Reading an antibody interface, mutation by mutation

The target is an orphan protein from Pseudoalteromonas, and the binder is an antibody Fv with a heavy chain (H:) and a light chain (L:). Structures and outcomes alike are computed; no experiment has tested any of them, so whether these antibodies really bind is unknown.

Target: MKKFLPLLFLFSVPVYAEDVFFTSDKASSQFEFNTRCWAYAQIAEEPESVVDYYKNKARKEKFTEFQEGLNVGYASGFIKSGSMLLEISKTEAAQLVFNSTCKK
Starting antibody: VH: QVQLVESGGGLIQPGGSLRLSCAASGFTIDSYEMSWVRQAPGKGLEWVSVISPQGGTNYADSVKGRFTISRDNSKNTLYLQMNSLRAEDTAVYYCARGYIADPRFRYWGQGTLVTVSS VL: QSALTQPPSASGSPGQSVTISCTGTSSDIGAGDYVSWYQQHPGKAPKLMIYEVSHRPSGVPDRFSGSKSGNTASLTVSGLQAEDEADYYCSSLDISLNGVVFGGGTKLTVL

Predicted complex (target, then binder):
Amino acid sequence: MKKFLPLLFLFSVPVYAEDVFFTSDKASSQFEFNTRCWAYAQIAEEPESVVDYYKNKARKEKFTEFQEGLNVGYASGFIKSGSMLLEISKTEAAQLVFNSTCKK
Amino acid sequence: QVQLVESGGGLIQPGGSLRLSCAASGFTIDSYEMSWVRQAPGKGLEWVSVISPQGGTNYADSVKGRFTISRDNSKNTLYLQMNSLRAEDTAVYYCARGYIADPRFRYWGQGTLVTVSS
Amino acid sequence: QSALTQPPSASGSPGQSVTISCTGTSSDIGAGDYVSWYQQHPGKAPKLMIYEVSHRPSGVPDRFSGSKSGNTASLTVSGLQAEDEADYYCSSLDISLNGVVFGGGTKLTVL
Repeated sequence: MKKFLPLLFLFSVPVYAEDVFFTSDKASSQFEFNTRCWAYAQIAEEPESVVDYYKNKARKEKFTEFQEGLNVGYASGFIKSGSMLLEISKTEAAQLVFNSTCKK
Repeated sequence: QVQLVESGGGLIQPGGSLRLSCAASGFTIDSYEMSWVRQAPGKGLEWVSVISPQGGTNYADSVKGRFTISRDNSKNTLYLQMNSLRAEDTAVYYCARGYIADPRFRYWGQGTLVTVSS
Repeated sequence: QSALTQPPSASGSPGQSVTISCTGTSSDIGAGDYVSWYQQHPGKAPKLMIYEVSHRPSGVPDRFSGSKSGNTASLTVSGLQAEDEADYYCSSLDISLNGVVFGGGTKLTVL
């Protein structure tokens, strides 16, 4: 039985940490996308209509409160990691992630 | 224009029960972490309880087992059910809006006074 | 019974700077970056002035600044004005309690 394989980070070429951070959040479904963008919008201090838009879209997907909480936790942890990596506030990190991921 | 308006405070005897309400406008109450914070007359602030968008709750040790936080999303209203009240529960009770997993309180109501006295 | 220790009072003259300290433990201020500061005028609700140790919400003037070192957070109010006369409270997440703790408050007087 195979246990866990170590996760390899294959970056041998200089890459701006900001670019790697913002391209590494990949949602696998509309529910994950909308729930994470709800959290990003809120932490970024986007207008209330934008926060409500993503929350309402996520809640239409008929997922459980537990699944929602996992994705809010993911987004919060992703922002905390970016904030630490870039040495900026969580609000600033969320603004960057929201603009690169949620806003098209 | 985010607004929070508390109500339901008053005079109650020790051992009594009281339910506080906080009507929210300008935002949807289950989008944010919502807290109760209290301030005894002439004293400082004390965090009381929180409810998350997903319905998870937590309480200060001083109120665990006696107080229950809840909300009614159809009325956009937060509640604090207070049972087995004691004199040390005398305070102005504020509702406050936080962020997901962040206890910074950006918006506050005006507060409602609860007096627990014989 | 406040978990965080603040001086009970502070004072300064208009135009001067005042620093208010907030001392906790490794489970609260020392554990992370969840330090906030609130201003409260008499009869009013608290107002958020600083969050995440050193960041200002929009609408808070830049003469309010925050920092921390170890288990002690500090709020500095520069260019004191009469309207800065108020009570000031620090707060932090406390990971041992899984909750929020506040300081006892500091009454700032503008002379």

Residues are numbered sequentially along each chain as shown, not by an antibody scheme. Residues without a prefix belong to the target.

The starting antibody is modelled against helices and a nearby loop. The helices offer a greasy patch (Trp38, Ala39, Ile43, Val72) beside charged residues: acidic Glu48, Asp52 and Glu68, basic Lys55 and Arg59. Glu45 lies in a loop, and another loop carries Ser89, Lys90 and Thr91. CDR-H1 covers the Asp52 to Arg59 stretch, CDR-H3 the greasy patch and Glu45, and the light chain the Lys90 loop. Each mutant below is compared with the parent, the best design so far.

1. The mutant carries H:Ile100→Met in CDR-H3 and L:Leu93→Trp in CDR-L3. In the parent, H:Ile100 packs against Ala39, Gln42 and Val72, and its backbone hydrogen-bonds to Gln42. L:Leu93 has no steady target contact. Does this pair compromise recognition of the target?
Prediction: no, recognition improves, and the mutant becomes the parent. H:Met100 keeps the old contacts and adds Trp38, while L:Trp93 still finds no steady partner. A long, nonpolar side chain plausibly suits this greasy patch, though the pair was not separated.

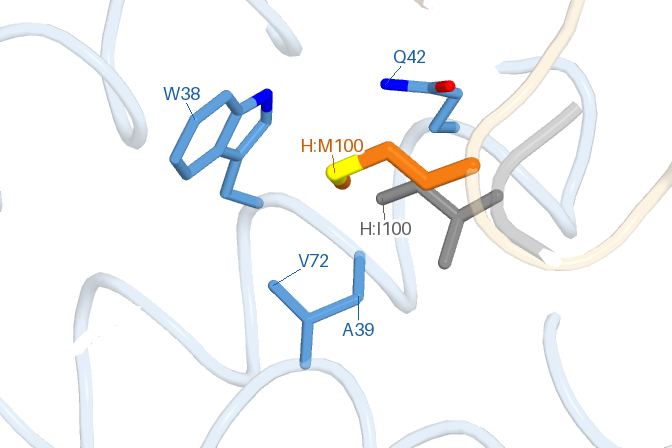
H:Ile100→Met, with target residues Trp38, Ala39, Gln42 and Val72; the old side chain is gray, the new one orange and the target's residues blue. In every panel, a dashed line is a polar contact in that particular model; the text counts only contacts that most of the models share.

2. The mutant carries L:Tyr34→Asp in CDR-L1. In the parent, L:Tyr34 makes only slight contact with Lys90, while its neighbour L:Asp33 forms a salt bridge with that lysine. Rate the mutation as positive, negative or null for affinity.
Prediction: positive, most likely, and the mutant becomes the parent. L:Asp34 now forms a salt bridge with Lys90, L:Asp33 gives its own up, and L:Glu52 also packs on Ser89. An acid facing a lysine is a sound charge match, which probably helps, although one salt bridge has partly replaced another.

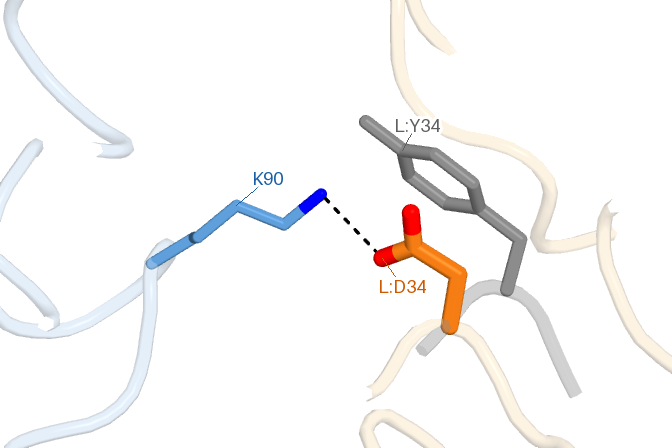
L:Tyr34→Asp, with target residue Lys90.

3. The mutant carries H:Asp30→Tyr in CDR-H1 and H:Arg97→Lys in CDR-H3. In the parent, H:Asp30 forms salt bridges with Lys55 and Arg59, and H:Arg97 forms one with Glu48. Which direction does binding move?
Prediction: downward, by a large margin, so the parent stands. H:Tyr30 only packs on Arg59, whereas H:Lys97 keeps the salt bridge with Glu48. Losing the negative charge between two basic residues is the likelier cause, but the pair leaves the blame unproven.

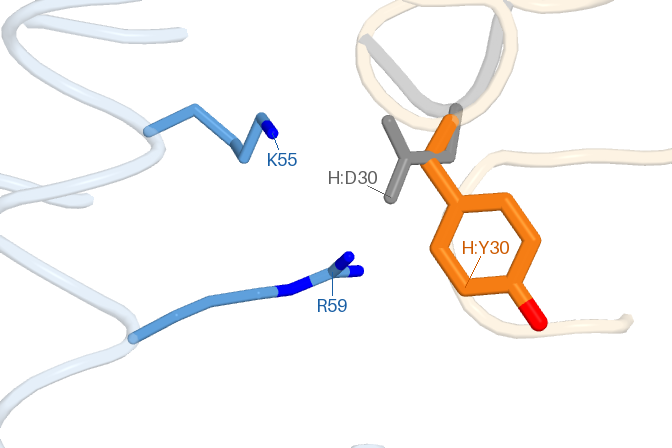
H:Asp30→Tyr, with target residues Lys55 and Arg59.

4. The mutant carries H:Thr28→Glu in CDR-H1 and L:His55→Tyr in CDR-L2. In the parent, H:Thr28 hydrogen-bonds to Asp52 and L:His55 packs on Ser89. What verdict would you give the pair for binding the target?
Prediction: favourable; binding goes up, and the mutant becomes the parent. H:Glu28 gains a salt bridge with Lys55 and a hydrogen bond to Asn56, and its backbone hydrogen-bonds to Asp52, though its own charge sits near that like-charged residue. L:Tyr55 keeps its packing and adds a hydrogen bond to the backbone of Ser89. The attraction to Lys55 may outweigh the repulsion from Asp52, but either mutation could contribute.

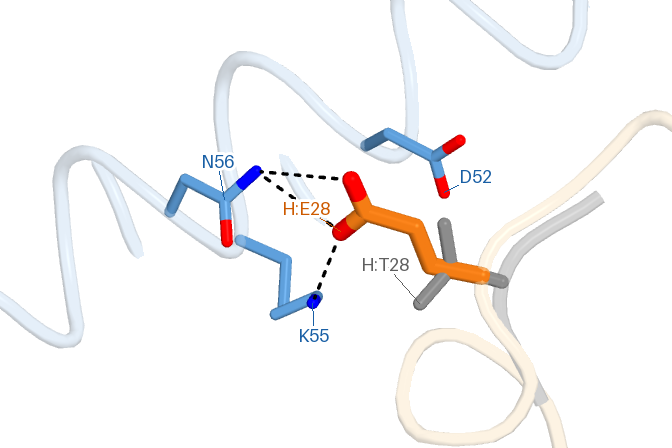
H:Thr28→Glu, with target residues Asp52, Lys55 and Asn56.

5. The mutant carries H:Tyr99→Phe in CDR-H3 and L:Tyr55→Ile in CDR-L2. In the parent, H:Tyr99 packs on Ile43, while L:Tyr55 packs on Ser89 and hydrogen-bonds to its backbone. Does this pair compromise recognition of the target?
Prediction: no, recognition is about unaffected, and the parent stands. H:Phe99 packs on Ile43 and also Gln42; L:Ile55 keeps the packing but not the hydrogen bond. Neither tyrosine hydroxyl looks essential, unless a gain at one position hides a loss at the other.

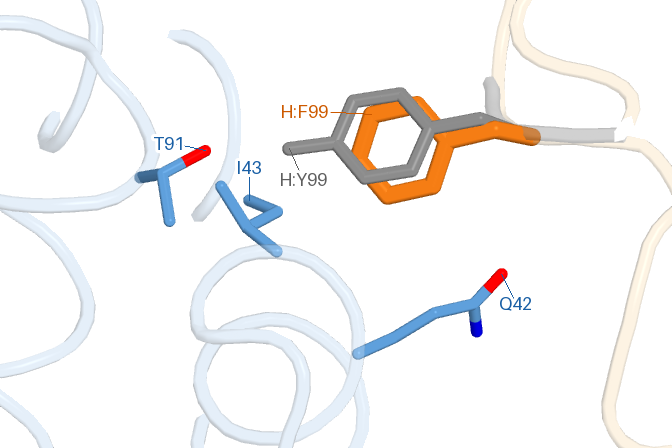
H:Tyr99→Phe, with target residues Gln42, Ile43 and Thr91.

6. The mutant carries H:Arg104→Trp in CDR-H3. In the parent, H:Arg104 forms a salt bridge with Glu45 and a hydrogen bond to Thr91. Rate the mutation as positive, negative or null for affinity.
Prediction: negative, most likely, and the parent stands. H:Trp104 has little contact with Glu45. The light chain gains a hydrogen bond from L:Tyr51 to Thr91 and a salt bridge from L:Glu52 to Lys90, yet these do not make up the difference. Tryptophan is large but uncharged, so it probably cannot replace arginine's pairing with an acid.

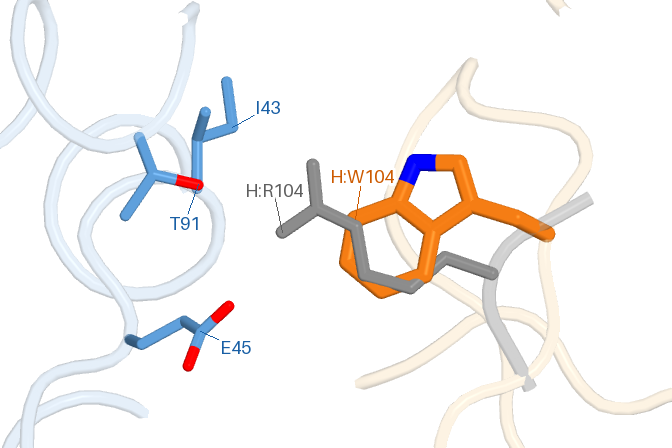
H:Arg104→Trp, with target residues Ile43, Glu45 and Thr91.

7. The mutant carries H:Glu28→Leu in CDR-H1 and H:Met100→Glu in CDR-H3. In the parent, H:Glu28 bridges to Lys55 and hydrogen-bonds to Asn56, with its backbone bonded to Asp52; H:Met100 packs on Ala39, Ile43 and Val72. Which direction does binding move?
Prediction: downward, by a large margin, so the parent stands. H:Leu28 merely packs on Asp52, and H:Glu100 exchanges its greasy contacts for a hydrogen bond to Ser76. The pair puts a nonpolar group among charges and a charge on a nonpolar patch; both swaps look unfavourable, and their shares cannot be told apart.

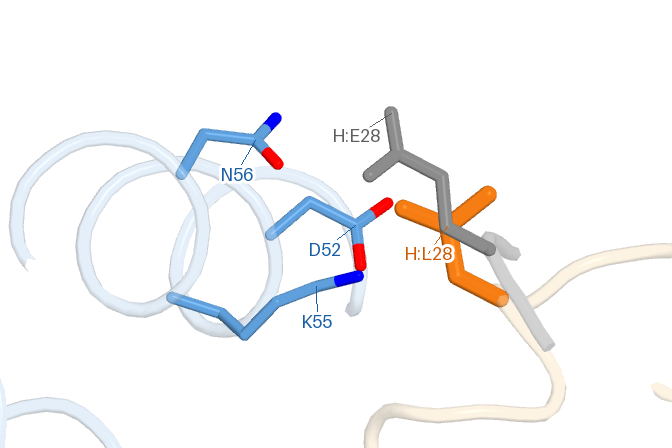
H:Glu28→Leu, with target residues Asp52, Lys55 and Asn56.

8. The mutant carries H:Asp30→Met in CDR-H1. In the parent, H:Asp30 packs on Lys55 and forms salt bridges with both Lys55 and Arg59. What verdict would you give the mutation for binding the target?
Prediction: unfavourable; binding goes down, and the parent stands. H:Met30 makes only faint contact with Trp38, Lys55 and Arg59. With no other mutation present, the loss belongs to this position, most likely because methionine has no charge to offer two basic residues.

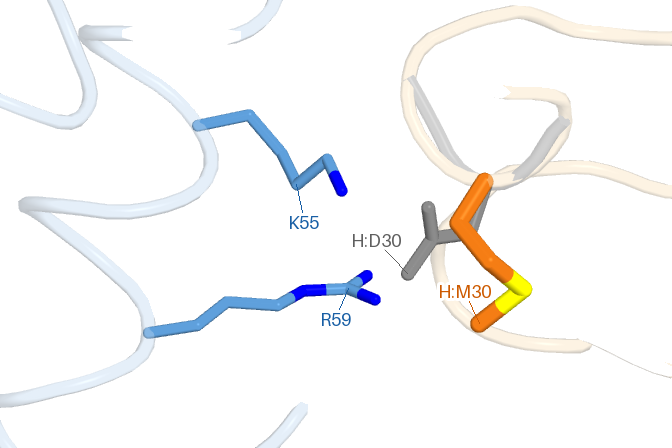
H:Asp30→Met, with target residues Lys55 and Arg59.

9. The mutant carries H:Asp30→Thr in CDR-H1 and H:Arg106→Met in CDR-H3. In the parent, H:Asp30 makes the same two salt bridges, while H:Arg106 is only loosely in touch with Glu45. Does this pair compromise recognition of the target?
Prediction: yes, recognition is compromised, and the parent stands. H:Thr30 manages a hydrogen bond to Lys55, and H:Met106 touches Glu45 as lightly as before. A polar but neutral side chain seems a poor substitute for the acid, though H:Met106 may share in the loss.

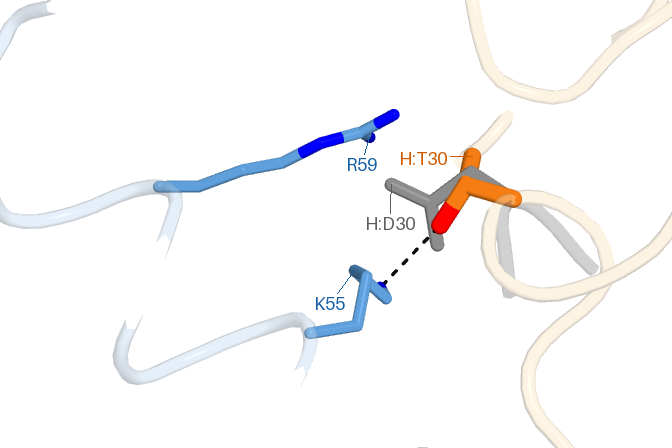
H:Asp30→Thr, with target residues Lys55 and Arg59.

10. The mutant carries H:Tyr32→Leu in CDR-H1 and H:Arg104→Tyr in CDR-H3. In the parent, H:Tyr32 packs on Gln42 and Val51, and H:Arg104 pairs with Glu45 and Thr91. Rate the pair as positive, negative or null for affinity.
Prediction: negative, most likely, and strongly so; the parent stands. The model settles on no reliable placement for this mutant, so there are no new contacts to read. Losing arginine's charge beside Glu45 probably contributes, but the share due to H:Leu32 is unknown.

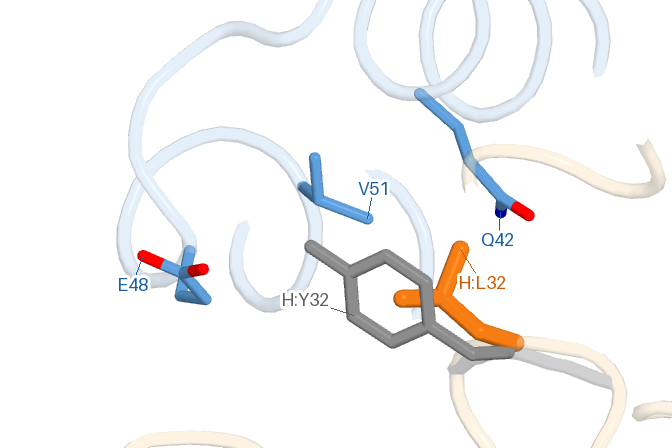
H:Tyr32→Leu, laid onto the earlier design's pose, with target residues Gln42, Glu48 and Val51.

11. The mutant carries H:Gln54→His in CDR-H2 and L:Glu52→Thr in CDR-L2. In the parent, H:Gln54 hydrogen-bonds to Glu68 and packs on Glu68 and Gly69; L:Glu52 packs on Ser89 and Lys90 and hydrogen-bonds to the backbone of Lys90. Which direction does binding move?
Prediction: downward, by a large margin, so the parent stands. H:His54 packs on Glu65 instead, and L:Thr52 hardly reaches Lys90. Both sites lose hydrogen bonds, and the shorter, neutral threonine also gives up an acid near a lysine; which loss matters more is unresolved.

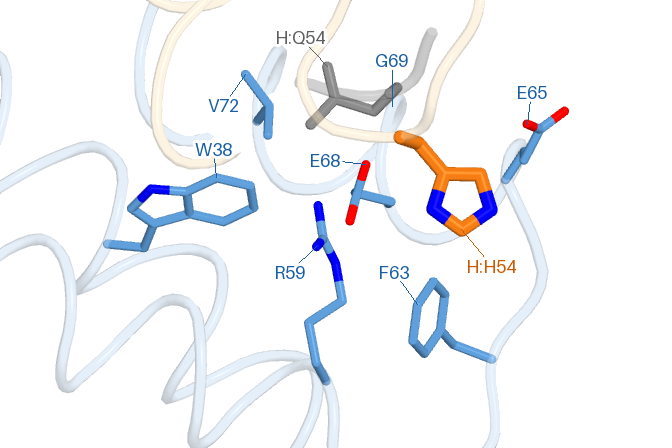
H:Gln54→His, with target residues Trp38, Arg59, Phe63, Glu65, Glu68, Gly69 and Val72.

12. The mutant carries H:Met100→Leu in CDR-H3 and L:Tyr55→Gly in CDR-L2. In the parent, H:Met100 packs on Ala39, Ile43 and Val72, while L:Tyr55 packs on Ser89 and hydrogen-bonds to its backbone. What verdict would you give the pair for binding the target?
Prediction: neutral; binding is about flat, and the parent stands. H:Leu100 packs on Gln42, Ile43 and Val72, whereas L:Gly55 has no steady contact. One nonpolar side chain seems able to stand in for another at H:100, and the tyrosine at L:55 appears to add little, barring effects that cancel.

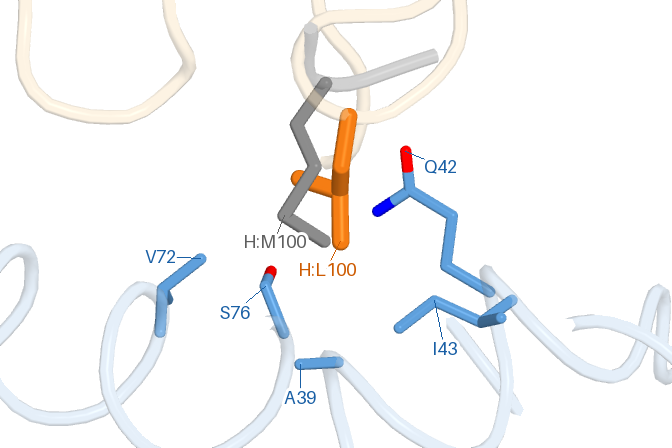
H:Met100→Leu, with target residues Ala39, Gln42, Ile43, Val72 and Ser76.

13. The mutant carries H:Asp102→Gln and H:Tyr107→Lys, both in CDR-H3. In the parent, H:Asp102 forms a salt bridge with Lys90, and H:Tyr107 makes slight contact with Glu48. Does this pair compromise recognition of the target?
Prediction: no, recognition is about unaffected, and the parent stands. H:Gln102 scarcely meets Lys90, and H:Lys107 has no steady target contact. Lys90 still has acidic light-chain neighbours, which may be why this salt bridge looks expendable.

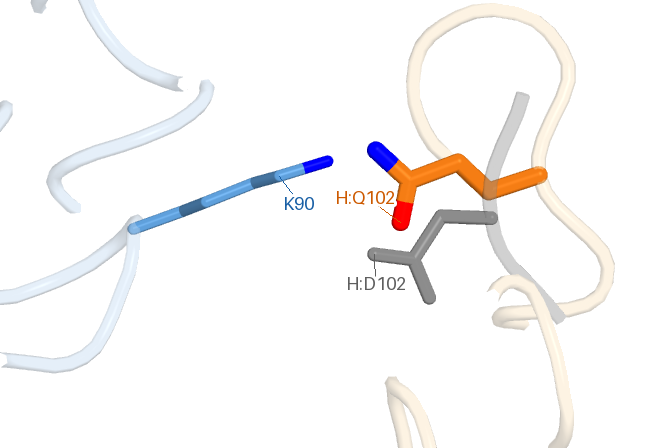
H:Asp102→Gln, with target residue Lys90.

14. The mutant carries H:Phe27→Tyr in CDR-H1 and H:Tyr99→Phe in CDR-H3. In the parent, H:Phe27 packs on Glu48 and H:Tyr99 packs on Ile43. Rate the pair as positive, negative or null for affinity.
Prediction: positive, most likely, and the mutant becomes the parent. H:Tyr27 still packs on Glu48 and H:Phe99 still packs on Ile43. The contacts are unchanged, so they do not explain the gain, and nothing here says which mutation brings it.

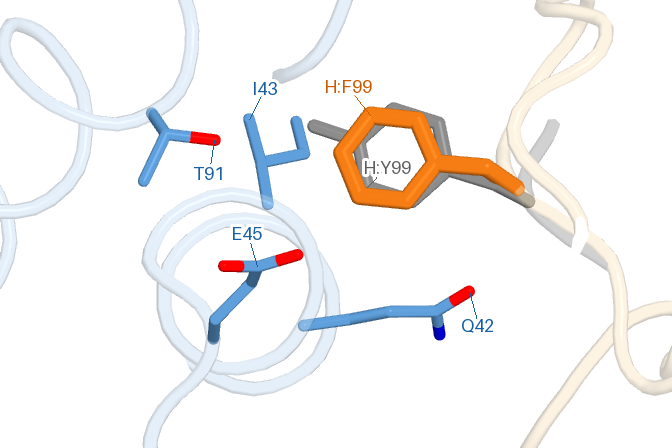
H:Tyr99→Phe, with target residues Gln42, Ile43, Glu45 and Thr91.

15. The mutant carries H:Ser31→Thr in CDR-H1 and H:Asp102→Gly in CDR-H3. In the parent, H:Ser31 hydrogen-bonds to Asp52, and its backbone does so to Trp38 and Gln42; H:Asp102 bridges to Lys90. Which direction does binding move?
Prediction: downward, by a large margin, so the parent stands. H:Thr31 packs on Trp38, Val51 and Lys55 but loses the backbone bond to Gln42, and H:Gly102 has no steady contact. Threonine's extra bulk may disturb a tight spot, though glycine's flexibility in CDR-H3 could matter as well.

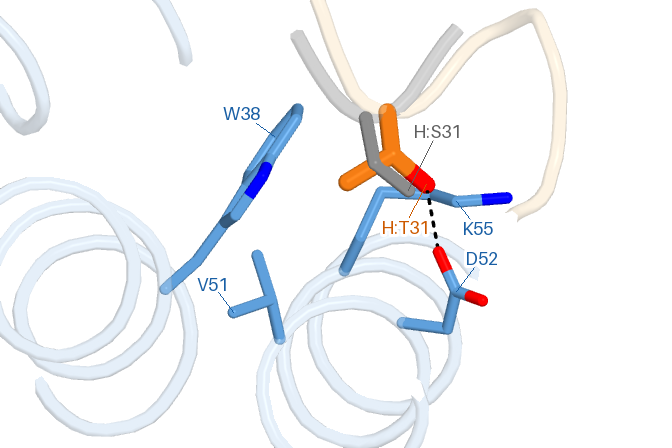
H:Ser31→Thr, with target residues Trp38, Val51, Asp52 and Lys55.

16. The mutant carries H:Glu28→Ala in CDR-H1 and L:Tyr51→Met in the light-chain framework. In the parent, H:Glu28 bridges to Lys55, bonds to Asn56 and sits close to Asp52; L:Tyr51 lightly touches Ser89 and Thr91. What verdict would you give the pair for binding the target?
Prediction: unfavourable; binding goes down, and the parent stands. H:Ala28 keeps only the backbone hydrogen bond to Asp52. L:Met51 packs on Glu45, while L:Tyr55 loses its contacts with Ser89. Removing the acid that faces Lys55 is a likely cause, but the light-chain change may add to it.

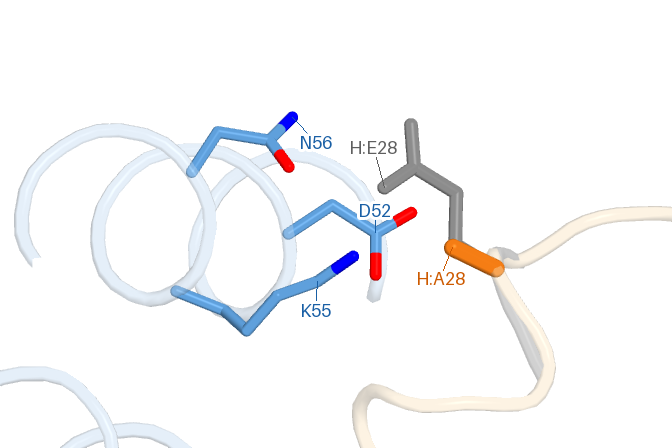
H:Glu28→Ala, with target residues Asp52, Lys55 and Asn56.

17. The mutant carries H:Ser31→Leu in CDR-H1 and H:Met100→His in CDR-H3. In the parent, H:Ser31 makes its hydrogen bonds to Trp38, Gln42 and Asp52, and H:Met100 packs on Ala39, Gln42, Ile43 and Val72. Does this pair compromise recognition of the target?
Prediction: yes, recognition is badly compromised, and the parent stands. No dependable placement emerges, so the new contacts cannot be read. Leucine cannot supply serine's side-chain hydrogen bond, and histidine is more polar than methionine; either could be at fault.

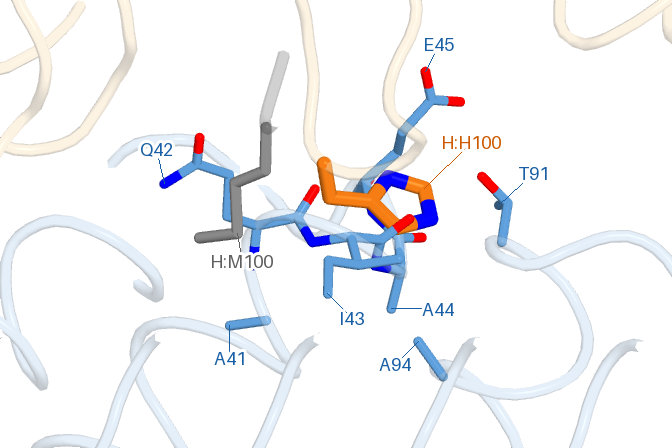
H:Met100→His, laid onto the earlier design's pose, with target residues Ala41, Gln42, Ile43, Ala44, Glu45, Thr91 and Ala94.

The best design is therefore the mutant of paragraph 14, predicted to be far better than the starting antibody. It carries H:Phe27→Tyr, H:Thr28→Glu, H:Tyr99→Phe, H:Ile100→Met, L:Tyr34→Asp, L:His55→Tyr and L:Leu93→Trp.

Final antibody: VH: QVQLVESGGGLIQPGGSLRLSCAASGYEIDSYEMSWVRQAPGKGLEWVSVISPQGGTNYADSVKGRFTISRDNSKNTLYLQMNSLRAEDTAVYYCARGFMADPRFRYWGQGTLVTVSS VL: QSALTQPPSASGSPGQSVTISCTGTSSDIGAGDDVSWYQQHPGKAPKLMIYEVSYRPSGVPDRFSGSKSGNTASLTVSGLQAEDEADYYCSSWDISLNGVVFGGGTKLTVL

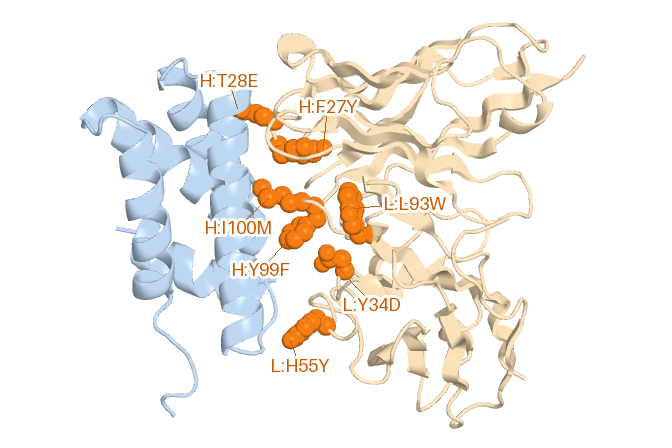
The whole final complex, with the target pale blue, the binder pale orange and the side chains that differ from the start shown as orange spheres.

What this target wants from a binder

The predictions favor matching charge with charge around a greasy centre. The firmest lessons come from mutations tested alone. H:30 should stay acidic, facing Lys55 and Arg59: methionine fails there by itself, and tyrosine and threonine fail in pairs. H:104 should stay arginine, facing Glu45 and Thr91: tryptophan fails alone, and tyrosine fails in a pair. An acid at L:34, opposite Lys90, is expected to help.

Other lessons are less certain because mutations came together. Glutamate at H:28 arrives with a gain, and both pairs that remove it lose. H:100 appears to want a nonpolar side chain, methionine or leucine, against Ala39, Ile43 and Val72; the pairs that place glutamate or histidine there fall far. Serine at H:31, tyrosine at H:32, glutamine at H:54 and glutamate at L:52 are best kept, since every pair that changes them is predicted to be much worse.

Some positions look tolerant. Phenylalanine serves at H:99, L:55 accepts isoleucine or glycine with little change, and glutamine is acceptable at H:102, though glycine there belongs to a failed pair. Above all, avoid neutral side chains where an acid meets Lys55 and Arg59 or an arginine meets Glu45, and avoid polar or charged ones on the greasy patch.